ThiS family protein from Planctomycetaceae and a nanobody: design notes

The target is a ThiS family protein from Planctomycetaceae, and the binder is a nanobody.

Target sequence: MPRVFIPPHVRRLVDGQKQIEVEGSTVEKLVSNLDAQYPGVREVLCLDGALKPGLAVAVDGSMSNRGLHQSVKQESEVHFLPAVGGG

Starting nanobody, numbered sequentially along the chain: QVQLQESGGGVVGPGGSLRLACAFSGRISDEAVFAWFRQTPGEERDFVAAIISAFGTTSYGDFVEGRFTITRDNAKNTVNLQMNFLKPEDTADYYCAAVNYDDSYDYYAYWGQGTQVTVSS

Folding the sequences together gives this model.
């Protein structure tokens, strides 16, 4: 299963866990399945069907602008990071 | 308060290497995220690399293609970016940035002043 690394501001919602194995083939699916197990996680990570402004995701050490649509493999490691502010 | 200062920029030929350093001072948690960004005039900043202190893990922008390595040196209080196989497209101002554990986690709160990297043919 993919391993999701929990950012500090989400840990209270997941019983203090720093990382959780979650099924899913996209980041969106991982967030949905995590929220199903720990209600409230989607609201903290997402807004209006996308990652919250200012939040980015990296899969297997690679960050892209695909966000929730980024593909995830069976043993992928997923991290949430602050994005660049402003432009 | 956290202060960041970049160094190590310069001019190098294509295929060359540079090592950037980001000296940090102030109150830094073990959970801090440090990152490098780059910017060319008239464009938005591009994510280059991050080191996530809580997990000891690293992430890179797609354009890095395995050429750069971010490390943290706790003895020197620096976050370093080793850049190898440099291309003209890597020419930019490089910025160090940080967020602490107790800050808002939706943007980098602390930024350095930048260091210029020029890759000229």
């Amino acid at each position: 299963m993919p391993r999701v690394f929990i950012p500090p501001h989400v840990r209270r919602l997941v019983d203090g866990q720093k990382q959780i194995e979650v099924e899913g083939s996209t980041v969106e699916k991982l967030v949905s399945n995590l929220d199903a197990q720990y209600p409230g996680v989607r609201e903290v990570l997402c807004l209006d069907g996308a990652l919250k402004p200012g939040l980015a995701v990296a899969v297997d050490g690679s960050m892209s602008n695909r966000g929730l649509h980024q593909s995830v493999k069976q043993e992928s490691e997923v991290h949430f990071l602050p994005a660049v502010g402003g432009g | 308060q956290v202060q960041l200062q970049e160094s190590g920029g310069g001019v190098v030929g294509p295929g060359g290497s540079l090592r950037l350093a980001c000296a940090f001072s102030g109150r830094i948690s073990d959970e801090a995220v440090f990152a490098w960004f780059r910017q060319t005039p008239g464009e938005e900043r591009d994510f280059v690399a991050a080191i996530i202190s809580a997990f000891g893990t690293t992430s890179y922008g797609d354009f890095v293609e395995g050429r750069f390595t971010i490390t943290r040196d706790n003895a020197k209080n620096t976050v370093n970016l080793q850049m190898n196989f440099l291309k003209p497209e890597d020419t930019a101002d490089y910025y160090c940035a940080a967020v602490n554990y107790d800050d808002s986690y939706d943007y980098y709160a602390y930024w350095g002043q930048g260091t210029q990297v020029t890759v000229s043919s």

Everything below, structures and outcomes alike, is computed from a model's view of the interface, and nothing here has been measured.

The first round takes V99, in CDR3, and applies V to D at position 99. In the starting design V99 is a small nonpolar contact against the target's P82. Predicted binding affinity following V to D at position 99 turns out lower. D99 has no steady contact with the target, and the whole binder shifts in the model. F55 loses the target's H79, and Y105 loses P7 and P8. A likely reason is that a charged side chain gains little beside a proline. The starting design remains the working design.

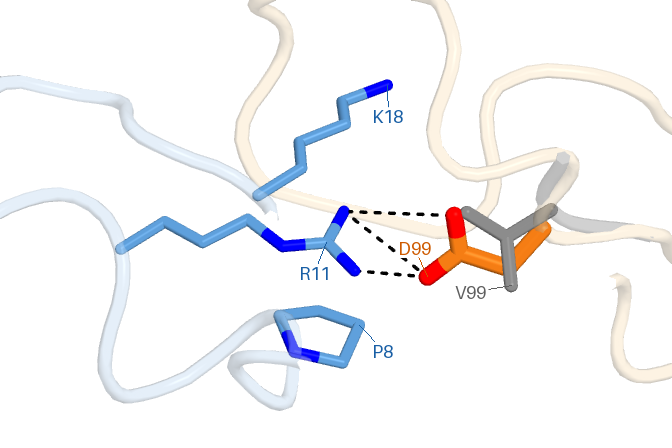
V to D at position 99, with the old side chain in gray, the new one in orange and the target's P8, R11 and K18 in blue; the old binder is laid onto the new pose. Only one of the repeated predictions is pictured each time, with dashes for its possible hydrogen bonds; the text counts only contacts that most of the models share.

The next round moves to CDR2, with F to W at position 55. F55 sits against the target's F5, K18 and H79. Introduced into the binder, F to W at position 55 gives a predicted affinity that is compromised. W55 keeps F5 and H79 but loses K18, while S59 gains a contact with the target's M63. The larger ring system may simply fit this spot less well. F55 stays.

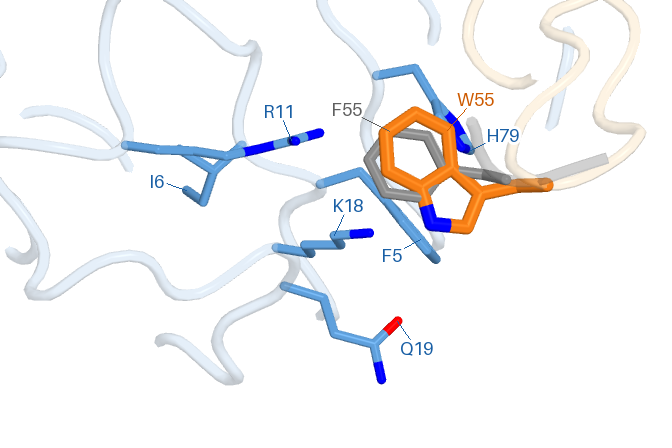
F to W at position 55, with the target's F5, I6, R11, K18, Q19 and H79.

Still in CDR2, this round tries S to R at position 59. S59 is a small residue resting against G61, in a loop of the target. S to R at position 59 yields a binder that, compared to the working design, is predicted to grip the target far less firmly. The model can't place the variant with any confidence, so there are no new contacts to read. Arginine is much longer than serine and carries a charge, and probably has too little room here. S59 is kept.

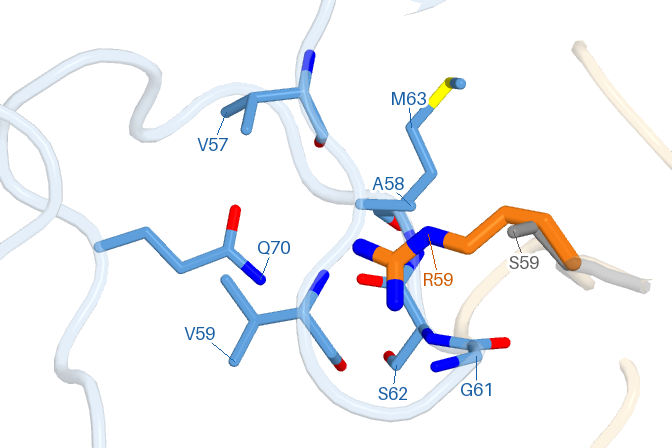
S to R at position 59, laid onto the earlier design's pose, with the target's V57, A58, V59, G61, S62, M63 and Q70.

Back in CDR3, the mutation is Y to I at position 108. The side chain of Y108 hydrogen-bonds to the backbone of the target's P82 and also lies against P82 and A83. Predicted binding affinity following Y to I at position 108 turns out lower. I108 makes no lasting contact and the binder shifts. V99 and W111 now meet V84 and Y107 meets P82, but E31 loses its salt bridge with K18, and Y105 loses P7 and P82. Isoleucine has no side-chain group that can form the lost hydrogen bond, which probably contributes. The working design is unchanged.

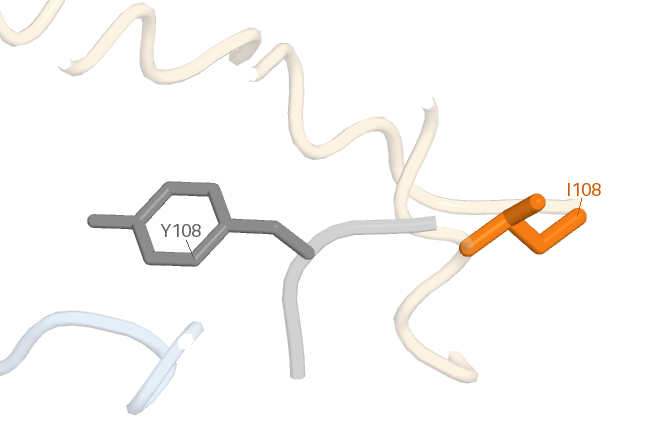
Y to I at position 108, with the old binder laid onto the new pose; no target residue is close enough to be drawn.

The next mutation is Y to L at position 105, also in CDR3. Y105 touches the target's P7, P8, H9 and P82. Introduced into the binder, Y to L at position 105 gives an affinity that is conserved, as far as the model can tell. L105 keeps P7, H9 and P82 and swaps P8 for L55. Y101 gains a hydrogen bond to the backbone of F80, while E31 and F55 both lose K18. Leucine is nonpolar, like most of these neighbors, which may be why it is tolerated. With no predicted gain, Y105 stays.

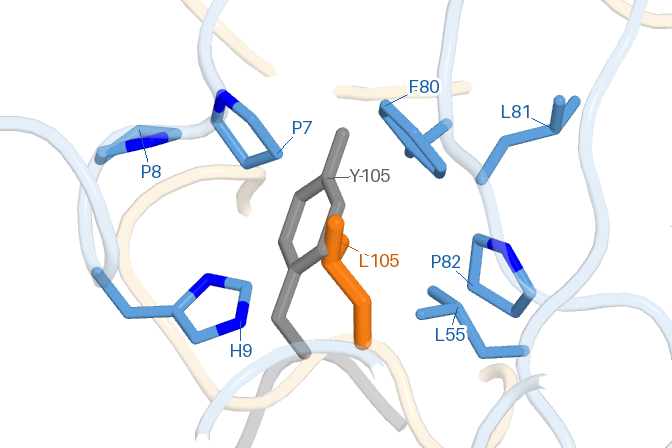
Y to L at position 105, with the target's P7, P8, H9, L55, F80, L81 and P82.

One position along CDR3, this round tests D to Y at position 106. D106 lies near the target's P53, G54, L55 and P82 but makes only slight contact with them. D to Y at position 106 yields a binder that, compared to the working design, is predicted to grip the target more firmly. Y106 lies against K52 and L55, and its side chain hydrogen-bonds to the backbone of V44. F37 and R45, both in the framework, gain G85, while E31 loses its salt bridge with K18. A large aromatic side chain can cover more surface than a small acid, which is the likely benefit. D106Y is carried forward into the working design.

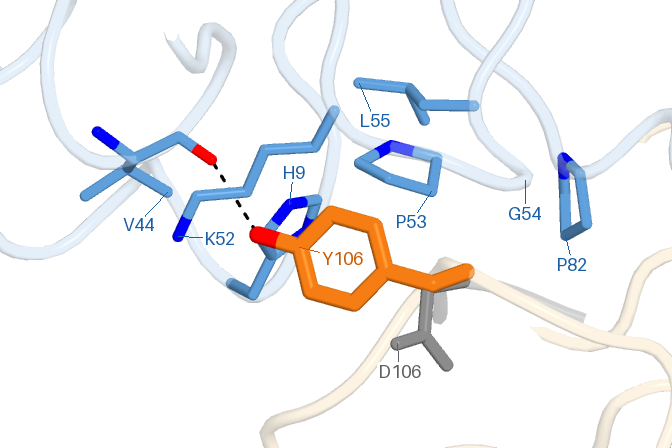
D to Y at position 106, with the target's H9, V44, K52, P53, G54, L55 and P82.

With Y106 in place, attention returns to CDR2 and F to L at position 55. F55 still touches the target's F5, K18 and H79. Predicted binding affinity following F to L at position 55 turns out much lower. L55 of the binder reaches only F5, and D62 loses its hydrogen bond to the target's S62. Leucine is smaller than phenylalanine and has no ring, so it probably covers too little here. F55 is kept.

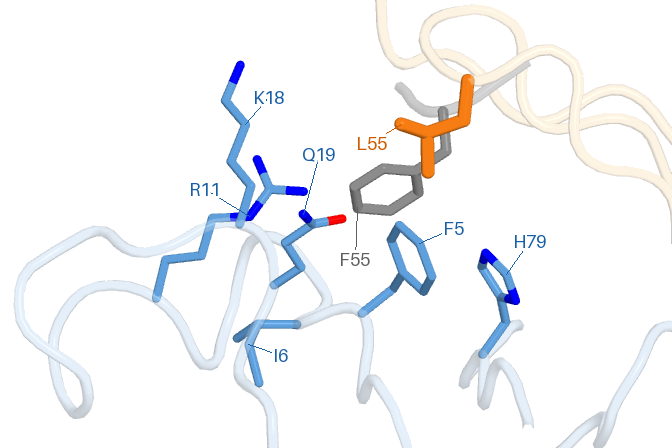
F to L at position 55, with the target's F5, I6, R11, K18, Q19 and H79.

The same position now gets another aromatic, F to Y at position 55, replacing the same contacts with F5, K18 and H79. Introduced into the binder, F to Y at position 55 gives a predicted affinity that is compromised. Y55 keeps only F5. E31 regains its salt bridge with K18 but loses P8, S59 gains M63 and Y107 gains G86, while R45 loses G85 and D62 loses its bond to S62. The added hydroxyl makes the ring more polar, which may suit this patch less. The working design stands.

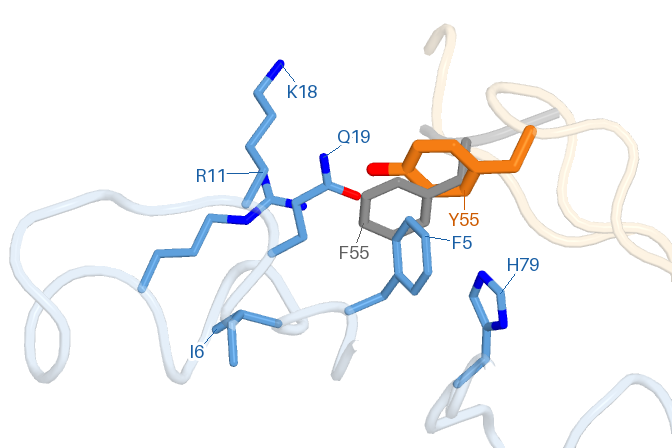
F to Y at position 55, with the target's F5, I6, R11, K18, Q19 and H79.

This round repeats Y to I at position 108, now alongside Y106. Y108 still contacts P82 and hydrogen-bonds to its backbone. Y to I at position 108 yields a binder that, compared to the working design, is predicted to grip the target far less firmly. This time the model settles on no reliable placement, so the contacts can't be compared. The lost hydrogen bond is again a plausible cause. Y108 stays.

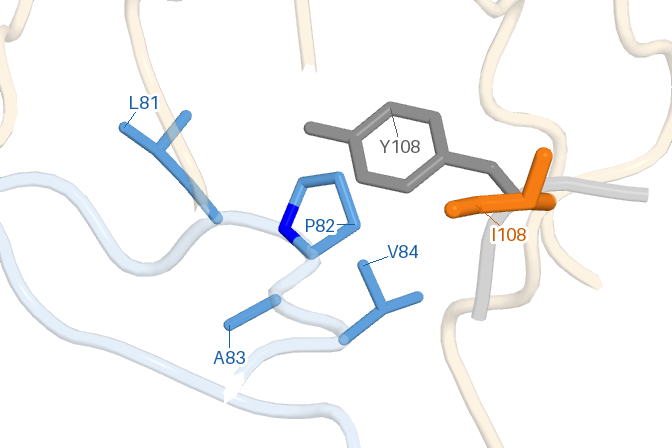
Y to I at position 108 in the design carrying Y106, with the target's L81, P82, A83 and V84.

A larger aromatic comes next at the same CDR3 position, Y to W at position 108, against the same P82 contact and hydrogen bond. Predicted binding affinity following Y to W at position 108 turns out lower. W108 still touches P82, and its side chain hydrogen-bonds to the backbone of both P82 and A83. F37 loses A83 and G85, and R45 loses G85. Tryptophan's extra bulk may disturb the fit, but the residue's own contacts don't explain the drop. Y108 is kept.

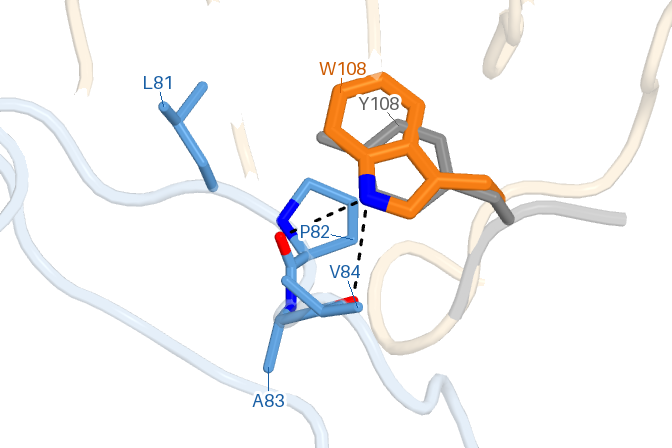
Y to W at position 108, with the target's L81, P82, A83 and V84.

Position 105 returns with Y to F, which removes only a hydroxyl. In the working design Y105 touches P7, P8, H9, L81 and P82. Introduced into the binder, Y to F at position 105 gives a predicted affinity that is conserved. F105 itself has no steady contact, yet Y106 moves to P7 and the backbone of F80, and E31 regains K18. F37 and R45 lose their contacts with A83 and G85. Other contacts may be compensating. Y105 stays, since nothing is gained.

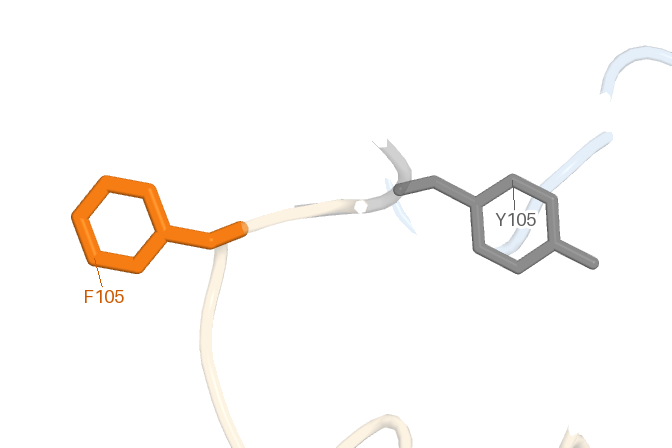
Y to F at position 105, with the old binder laid onto the new pose; no target residue is close enough to be drawn.

In CDR1, the mutation is E to D at position 31. E31 forms a salt bridge with R11, on a helix of the target, and rests against P8. E to D at position 31 yields a binder that, compared to the working design, is predicted to grip the target less firmly. D31 keeps both contacts. Around it, Y106 trades the backbone of V44 for that of F80 and touches P7 and L81, Y105 loses H9 and R45 loses G85. Aspartate has the same charge on a shorter side chain, which may fit less well, though the contacts don't settle it. E31 stays.

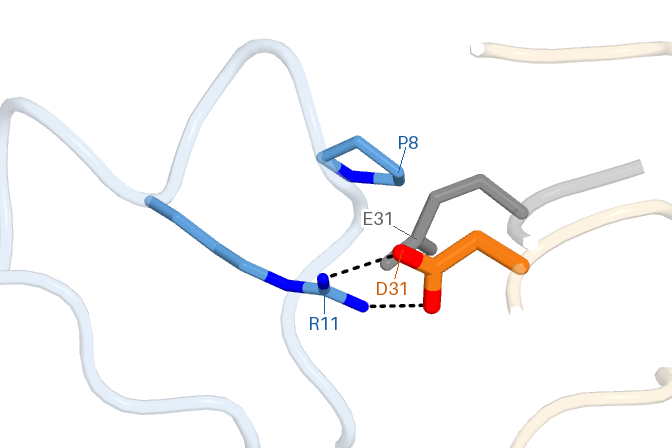
E to D at position 31, with the target's P8 and R11.

In CDR3 again, this round tries Y to W at position 101. Y101 touches only the target's P8. Predicted binding affinity following Y to W at position 101 turns out higher. W101 spreads across P7, P8, L55, F80, L81 and P82, V33 gains P82 and Y108 gains A83. F37 and R45 lose A83 and G85, as they did with W108 and F105, so those contacts don't track the outcome. Tryptophan's large, mostly nonpolar surface probably suits this nonpolar patch. Y101W joins D106Y in the working design.

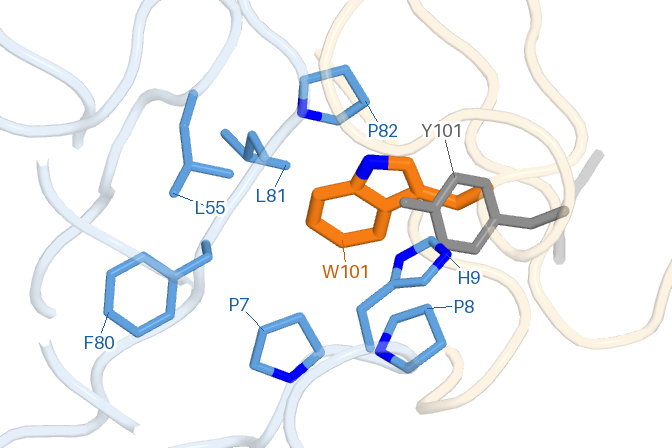
Y to W at position 101, with the target's P7, P8, H9, L55, F80, L81 and P82.

The new tryptophan is then tested with W to F at position 101, which swaps it for a smaller aromatic. Introduced into the binder, W to F at position 101 gives a predicted affinity that is badly compromised. F101 keeps only P8. V33 loses P82 and I52 loses L81, while F37 gains A83, F47 gains L81 and F55 gains H79. An aromatic ring alone is apparently not enough, and size seems to matter. W101 stays.

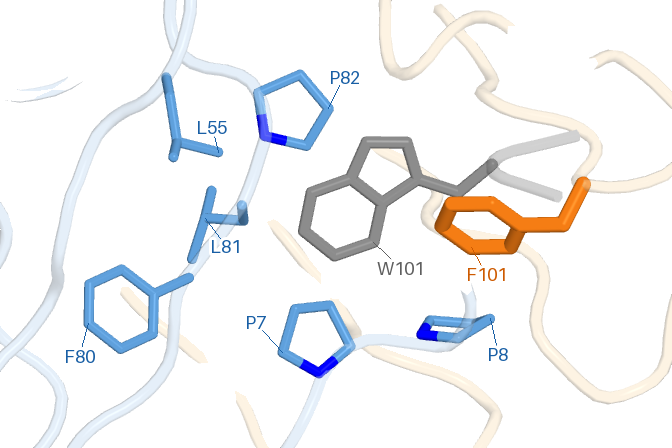
W to F at position 101, with the target's P7, P8, L55, F80, L81 and P82.

In CDR1, V to T at position 33 changes a side chain that touches P82 in the working design. V to T at position 33 yields a binder that, compared to the working design, is predicted to grip the target far less firmly. T33 makes no steady contact, E31 loses P8, and W101 loses L55 and F80, while F55 gains H79. Threonine is close to valine in size but more polar, so polarity is the likelier problem. V33 is kept.

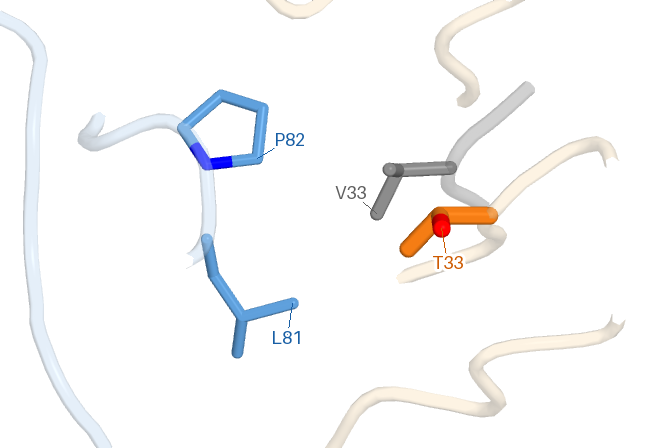
V to T at position 33, with the target's L81 and P82.

CDR2 comes up again with F to I at position 55. F55 now touches the target's F5 and K18. Predicted binding affinity following F to I at position 55 turns out much lower. I55 holds no steady contact, V33 loses P82, I52 loses L81 and T57 loses its hydrogen bond to H79. As with leucine, the missing ring is the probable cause. F55 remains.

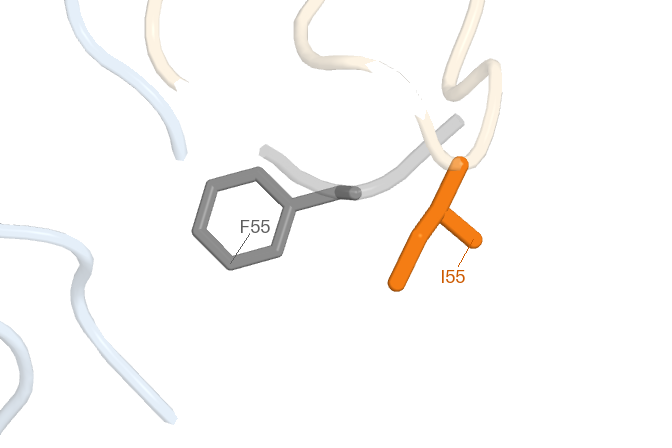
F to I at position 55, with the old binder laid onto the new pose; no target residue is close enough to be drawn.

At position 108 the mutation is now Y to V. Y108 touches P82 and A83 and hydrogen-bonds to the backbone of P82. Introduced into the binder, Y to V at position 108 gives a predicted affinity that is badly compromised. The model offers no trustworthy placement. Valine, like isoleucine, can't make the side-chain hydrogen bond, and it is smaller too. Y108 stays.

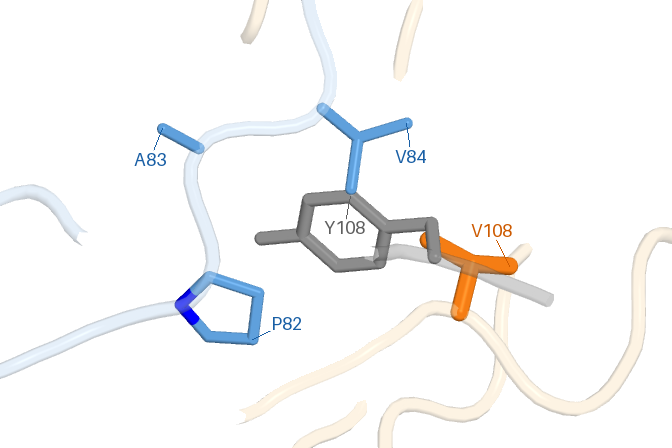
Y to V at position 108, with the target's P82, A83 and V84.

This round brings back F to Y at position 55, now beside W101, where F55 touches F5 and K18. F to Y at position 55 yields a binder that, compared to the working design, is predicted to grip the target less firmly. Y55 keeps both contacts and adds hydrogen bonds to R11 and to the backbone of I6 and K18. The contacts would suggest a gain, so they don't explain the result. F55 stays.

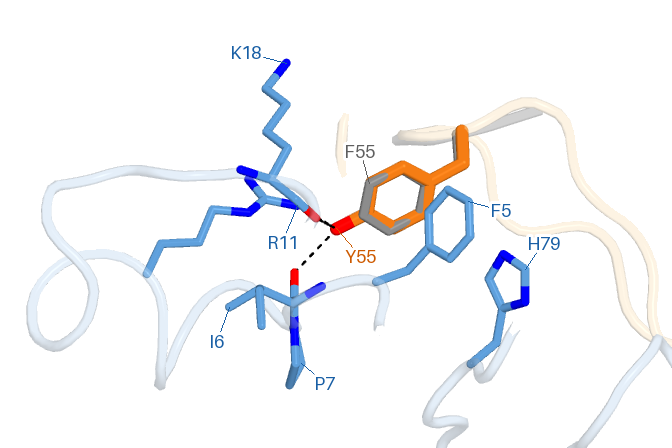
F to Y at position 55 in the design carrying W101, with the target's F5, I6, P7, R11, K18 and H79.

The best design overall is the starting nanobody with D106Y and Y101W, and its predicted affinity is far better than the start's: QVQLQESGGGVVGPGGSLRLACAFSGRISDEAVFAWFRQTPGEERDFVAAIISAFGTTSYGDFVEGRFTITRDNAKNTVNLQMNFLKPEDTADYYCAAVNWDDSYYYYAYWGQGTQVTVSS

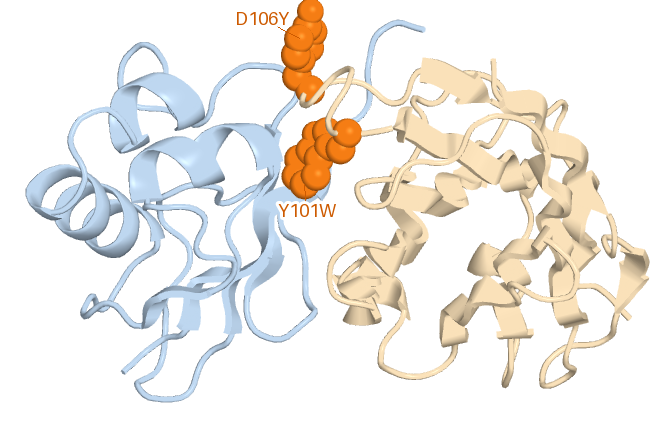
The whole final complex, with the target in pale blue, the binder in pale orange and the side chains that differ from the start as orange spheres.

What this target wants, as far as the predictions go, is a broad nonpolar and aromatic surface set against P7, P8, L55 and the F80 to A83 stretch. They favor tryptophan at 101, where both tyrosine and phenylalanine do worse, and tyrosine over aspartate at 106. Y101W was only tried with Y106 already present, so its effect alone is unknown.

Position 108 calls for tyrosine. Isoleucine and valine lose its hydrogen bond, and tryptophan keeps one and still falls short, so the bond seems useful but not sufficient. Position 55 calls for phenylalanine: leucine and isoleucine fare worst, and tryptophan and tyrosine also lose ground. Extra hydrogen bonds there did not help.

At 33 and 99 the predictions favor valine over the one polar or charged replacement tried at each. At 31 they favor glutamate, facing R11, over the shorter aspartate. Position 105 is forgiving, accepting tyrosine, leucine or phenylalanine about equally. What to avoid is a long charged side chain at 59, beside G61, a charge at 99, and small or ringless side chains at 55 and 108.